Nanobody designs against Lacipirellula parvula phosphomannomutase

The target was phosphomannomutase from Lacipirellula parvula, possibly a single domain of it: MNAAVATYSVPRTFAELPYTHSWLQICQHAERLGRAEITEFDTNLEGTWLRFECDGYQFSVGECGSRVQLTVNDSDCRAELLVEVTEHFAALLAPHMRHC

The starting nanobody, numbered sequentially like the target and not by an antibody scheme, was: QVQLVESGGGLVQAGDSLTLSCAASGRTFNTLQMGWFRQHPGKEREFVASILWFSGTTYYADSVKGRFTISRDDVKNMVYLQMNSLKPEDTAVYYCAASNGTIRGDRPRGKAYWGQGTQVTVSS

All structures and binding outcomes here were computed, and none was measured.

The first design changed the starting nanobody by S55D in CDR2 and R109G in CDR3. S55 had hydrogen-bonded to the target's E31, while R109 had lain against the target's E37 and T39 and formed salt bridges with its E37 and E53. The predicted effect was much weaker binding, and the model could not place the binder reliably. An acid beside E31 and the loss of the arginine side chain could each have hurt on this acidic surface. The starting sequence remained the parent, the best design so far.

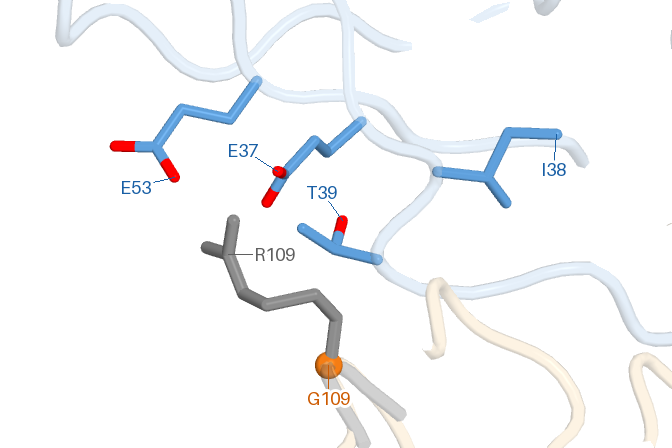
R109G overlaid on the parent's pose near target E37, T39 and E53, with the old side chain gray, the new one orange and target residues blue. Dashes in these pictures mark polar contacts in a single prediction; a bond that most other predictions lack is treated as absent in the text.

Design 2 made the CDR1 change T31R, where threonine had rested on the target's F41. Our model estimated that binding was about the same, so the parent stayed. Arginine still touched F41 but found no salt bridge, and the binder's Q33 and S55 each lost a hydrogen bond to target E31. The added charge apparently bought nothing here.

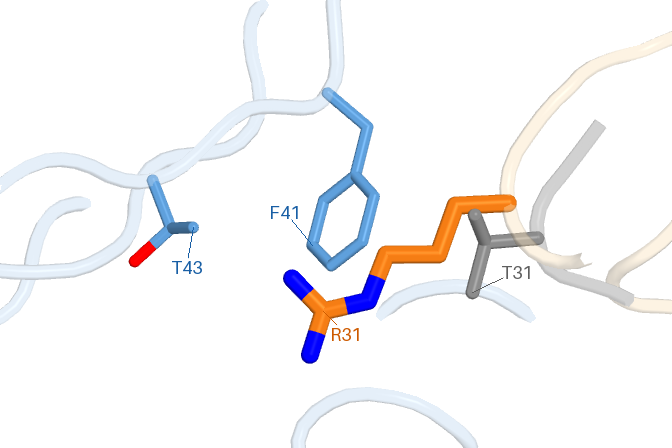
T31R beside target F41 and T43.

Design 3 combined L52M and S55G in CDR2 with G101L in CDR3. L52 and S55 had both contacted target E31, and G101 had only grazed target I38, T39 and E40. The set was predicted to be highly unfavorable for binding and was dropped. No dependable pose emerged. Losing the serine hydroxyl or crowding the glycine's place could have been responsible.

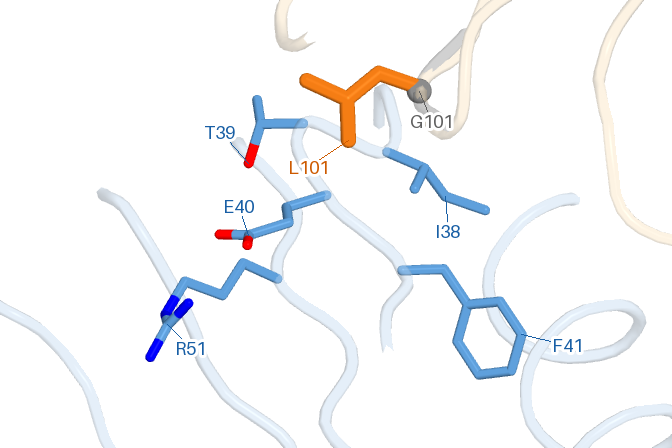
G101L overlaid on the parent's pose near target I38, T39 and E40.

Design 4 tried L32I in CDR1, where leucine had made no consistent contact. In this variant, the modelled bond with the target was stronger, and it became the parent. I32 settled against target C27, I38 and F41, and the binder's N30 now touched F41 and hydrogen-bonded to its backbone. Isoleucine branches closer to the backbone than leucine, a shape that probably suited this hydrophobic patch and outweighed the hydrogen bonds to target E31 lost by Q33 and the S55 backbone.

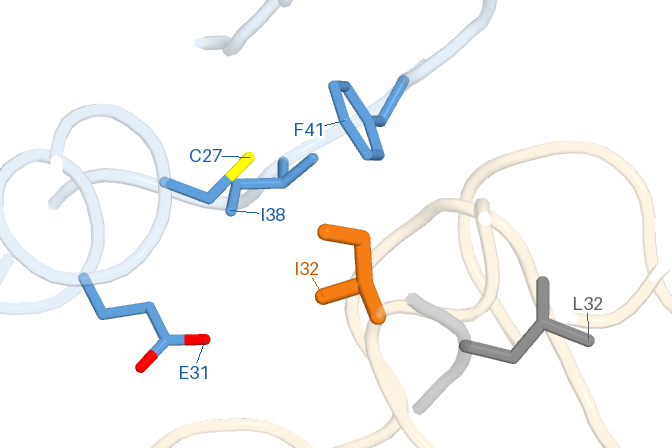
L32I near target C27, I38 and F41, with the old binder overlaid on the new pose.

Design 5 brought together L52Y, T102S and A112T. L52 had leaned on target E31, and A112 had no regular partner. T102, in CDR3, had touched target E37 and hydrogen-bonded to the backbone of target I38. The likely effect, as modelled, was stronger binding, and all three changes were carried forward. Y52 and S102 kept the old contacts, T112 made none, and the binder's R104 gained a hydrogen bond to the backbone of target G34. CDR3 may have seated better, but no single change could be credited.

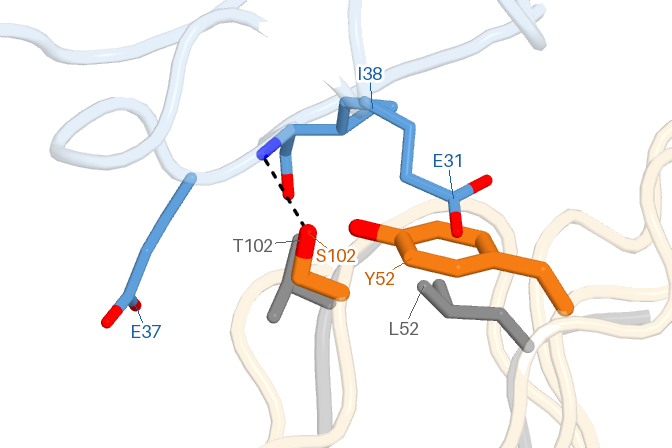
T102S and L52Y beside target E31, E37 and I38.

Design 6 carried G101Y alone, replacing the glycine that skimmed target I38 and T39. Our model estimated that it sharply diminished binding, and it was not kept. The binder had no trustworthy placement. Position 101 lay between two residues bonded to the backbone of a target strand, which probably left no room for a ring.

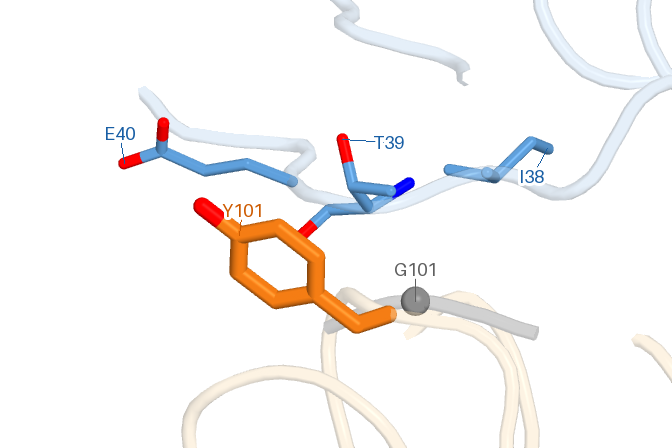
G101Y overlaid on the parent's pose near target I38, T39 and E40.

Design 7 tested R109H, replacing the arginine that paired with target E37 and E53. The change was computed to be unfavorable for binding and was set aside. Histidine still touched E37 and T39 and hydrogen-bonded to E37, and the binder's G110 gained a backbone bond to T39. Both salt bridges were gone, however, and the shorter, mostly neutral side chain apparently did not make up for them.

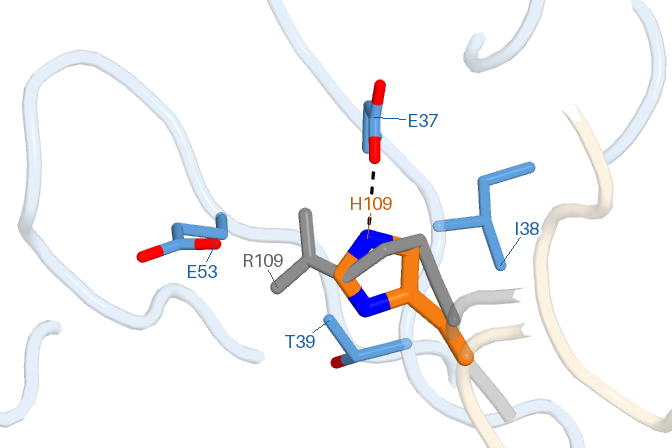
R109H beside target E37, T39 and E53.

Design 8 paired F54Y in CDR2 with K111R in CDR3. F54 had sat against target L24, C27, Q28 and F41, with a backbone hydrogen bond to Q28, while K111 had no steady partner. The predicted bond with the target was about as strong as in the parent, which was retained. Y54 kept the L24 and Q28 contacts but lost C27 and F41, and R111 engaged nothing. The hydroxyl seemed to offer no advantage on this largely nonpolar patch.

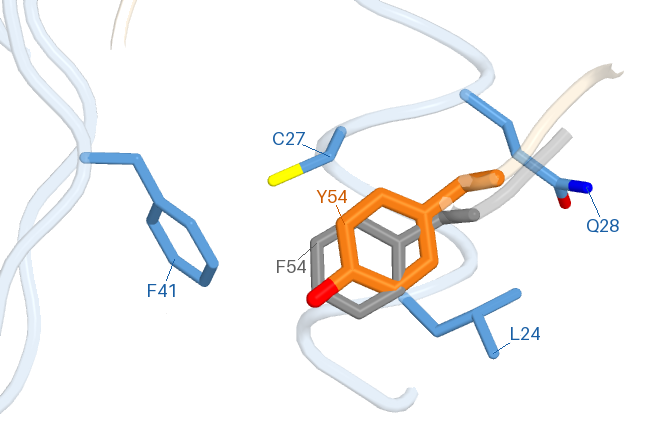
F54Y beside target L24, C27, Q28 and F41.

Design 9 made I32L, G101P and R109G. I32 had covered target C27, I38 and F41, G101 had brushed the strand at I38 and T39, and R109 had bridged to E37 and E53. The expected effect was far weaker binding, and the design was discarded. The model found no convincing pose. Besides undoing the isoleucine gain and removing the salt bridges, the changes put a rigid proline where the backbone probably needed freedom.

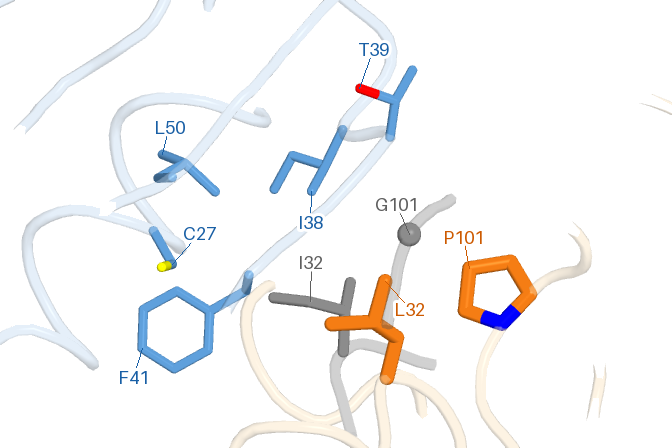
I32L and G101P near target C27, I38, T39 and F41.

Design 10 combined Y52W, N100Q and S102K. Y52 had touched target E31. In CDR3, N100 had rested on target E40 and hydrogen-bonded to the F41 backbone, and S102 did likewise with E37 and I38. Our model estimated that the set greatly reduced binding, so the parent stood. The complex was too uncertain to read contacts from. All three side chains grew, and the longer ones at 100 and 102 may have spoiled the close pairing with the strand.

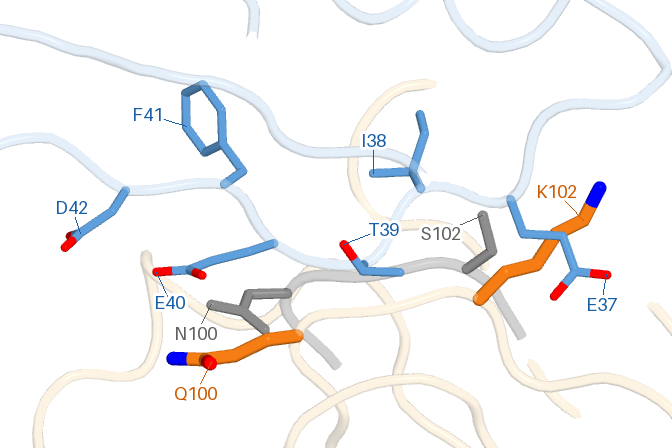
N100Q and S102K along target E37 to D42.

Design 11 introduced Y52R, Y59F and R109F. Y52 had lain on target E31, Y59 in CDR2 had no lasting contact, and R109 had paired with target E37 and E53. Together they were predicted to be roughly neutral for binding and were not adopted. R52 formed a salt bridge with E31, F59 stayed uninvolved, and F109 covered E37 and T39 without the arginine's bridges. The binder's R104 took up a salt bridge to E37 and S102 a hydrogen bond to it, while the bonds from S55 to E31 and R104 to G34 disappeared. The new charge pairs may have offset the losses.

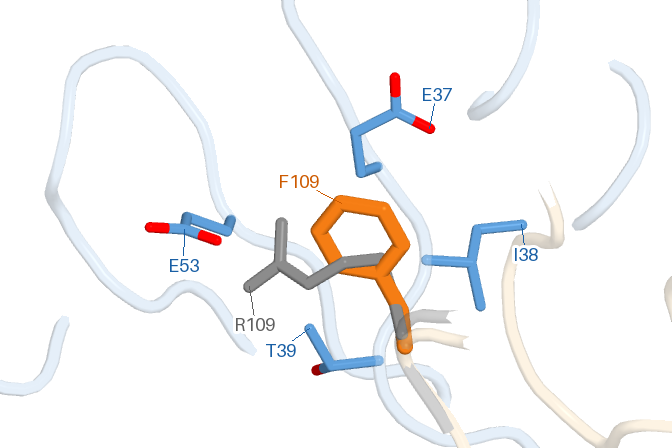
R109F beside target E37, T39 and E53.

Design 12 made G110N in CDR3, where glycine had lightly touched target T39. In this variant, the computed bond with the target was weaker, and the change was dropped. N110 only grazed target E40. The binder's F54 gained contacts with target E31, but R109 left T39 and R104 lost its bond to G34, suggesting that a side chain here shifted the loop.

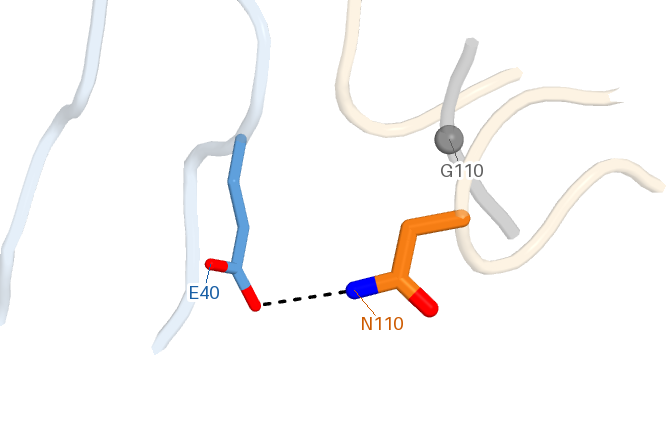
G110N near target E40, with the old binder overlaid on the new pose.

Design 13 tried I32L, Y52N and N100S. I32 had occupied the target's C27, I38 and F41 patch, Y52 had met E31, and N100 had bonded to the F41 backbone. The likely effect, by prediction, was much weaker binding, and the parent was kept. No pose could be trusted. The starting design had docked with L32, so the shorter side chains at 52 and 100 probably contributed.

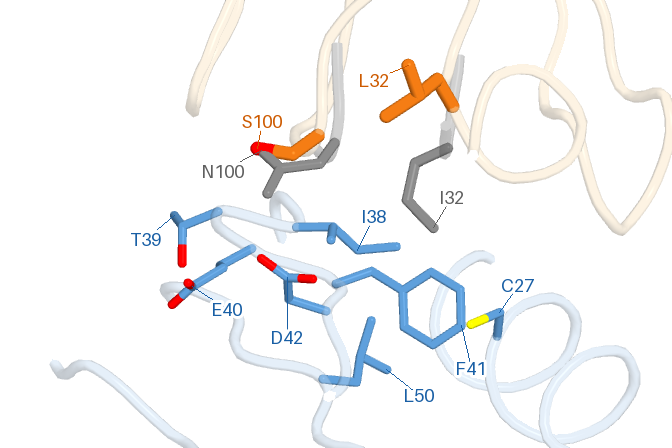
N100S and I32L overlaid on the parent's pose near target C27, I38, E40 and F41.

Design 14 combined F29Y, Y59H and S102E. F29 in CDR1 had touched target T43, Y59 had no steady contact, and S102 had sat by target E37 while bonding to the I38 backbone. Our model estimated that binding fell steeply, and the changes were rejected. Y29 still met T43 and H59 remained free. E102 kept the backbone bonds but brought its negative charge close to E37, and R104 lost its bond to target G34. Repulsion was the most plausible cause, although S102E was not tested alone.

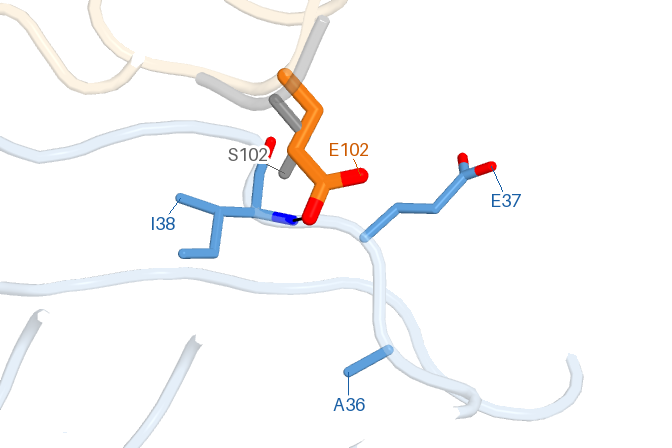
S102E beside target A36, E37 and I38.

Design 15 made the single change G101V at the glycine skirting target I38 and T39. It was predicted to be strongly unfavorable for binding and was not retained. Valine did rest on T39, and the binder's F29 and F54 gained contacts with target F41 and E31, respectively. However, R109 lost T39 and R104 its bond to G34. Even a modest side chain seemed to push CDR3 out of place.

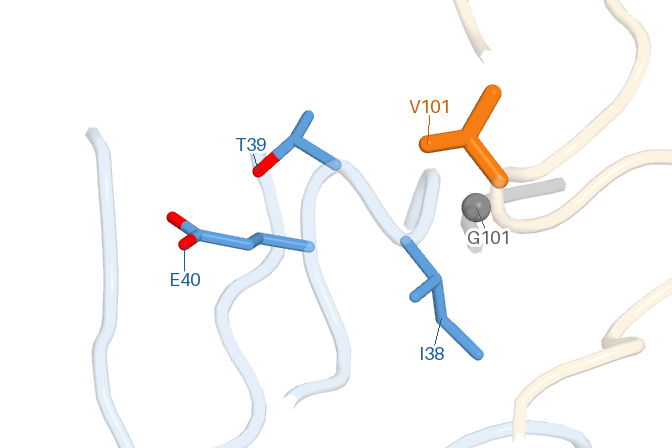
G101V beside target I38, T39 and E40.

Design 16 paired Q33A in CDR1 with K111R, at two positions without steady target contacts in the parent. The modelled bond with the target was stronger than in the parent, and this variant replaced it. Neither new residue engaged the target consistently, so the contacts did not explain the gain. K111R had brought no net benefit alongside F54Y, but neither change was tested alone.

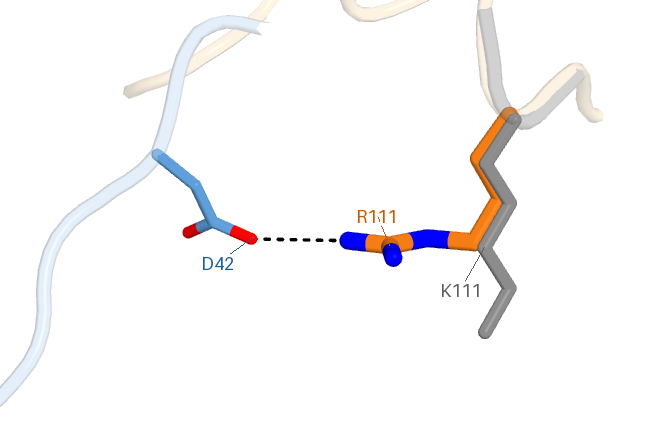
K111R near target D42.

Design 17 made G101Q and S102N, where glycine had skimmed target I38 and T39 and serine had bonded to the I38 backbone. The predicted effect was far weaker binding, so the parent stayed. The model gave no reliable placement. Crowding at 101 was again a likely cause, and the part played by N102 could not be separated from it.

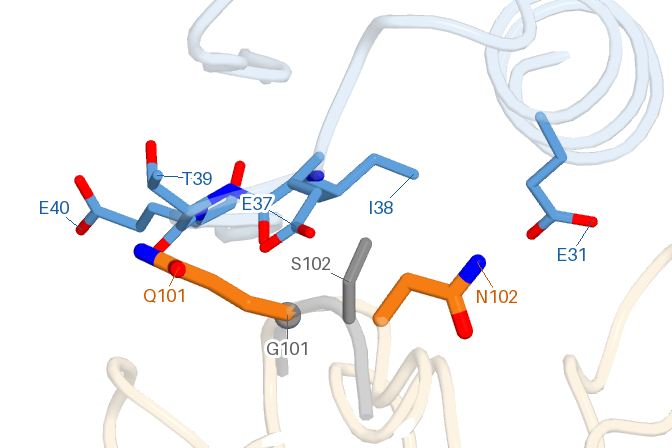
S102N and G101Q overlaid on the parent's pose along target E37 to E40.

Design 18 combined I32Y, R104Y and R111T. I32 had nestled against target C27, I38 and F41, and R111 had no regular partner. R104, in CDR3, had touched target E37 and hydrogen-bonded to the backbones of G34 and A36. Our model estimated that the set severely diminished binding, and it was dropped. The pose was unresolved. Tyrosine may have been too large at 32 and unable to reproduce the arginine's bonds at 104.

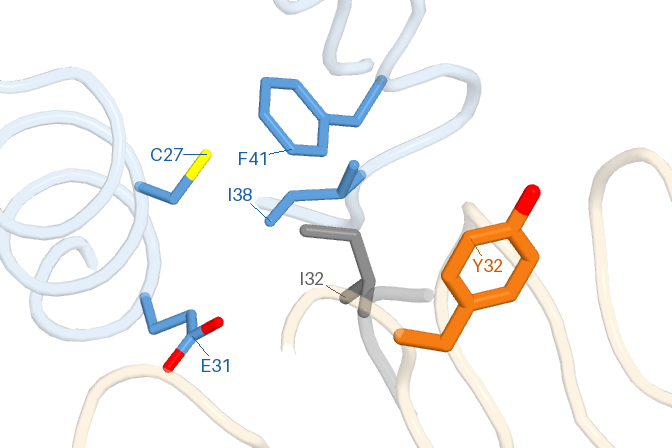
I32Y overlaid on the parent's pose near target C27, I38 and F41.

The best design overall was design 16, carrying L32I, Q33A, L52Y, T102S, K111R and A112T. It was predicted to bind far better than the start, with a confidently modelled interface. Its sequence was: QVQLVESGGGLVQAGDSLTLSCAASGRTFNTIAMGWFRQHPGKEREFVASIYWFSGTTYYADSVKGRFTISRDDVKNMVYLQMNSLKPEDTAVYYCAASNGSIRGDRPRGRTYWGQGTQVTVSS

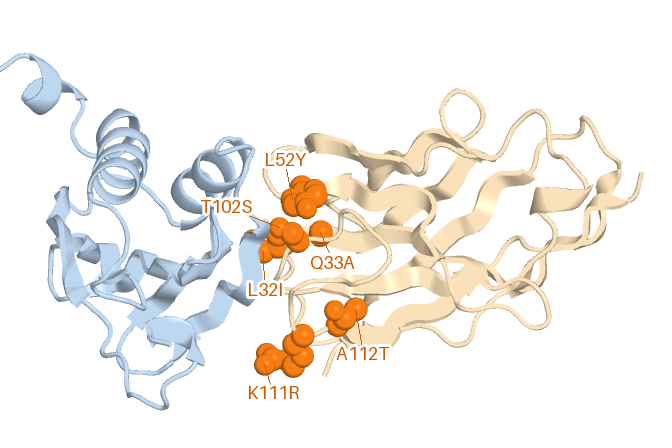
The final complex, with the target pale blue, the binder pale orange and side chains that differ from the start as orange spheres.

Against this target, the predictions favored hydrophobic side chains, isoleucine at binder position 32 and phenylalanine at 54, on the patch around target L24, C27, I38 and F41. They also favored CDR3 lying close along the target strand from E37 to F41, held by the short polar N100 and S102 with glycine between them. The best design met target E31 with Y52 and the hydroxyl of S55, bound the F41 backbone and D42 with N30, and used R104 for the G34 and A36 backbone and R109 for E37 and E53. Phenylalanine at 109 was tolerated in a design that gained salt bridges elsewhere. The clearest thing to avoid was replacing G101, since every design that did so was predicted to bind far worse. Asparagine at 110 and histidine at 109 were also disfavored, as were, on the weaker evidence of combined changes, acids facing target E31 or E37, replacements of N100 and a bulky ring at 32.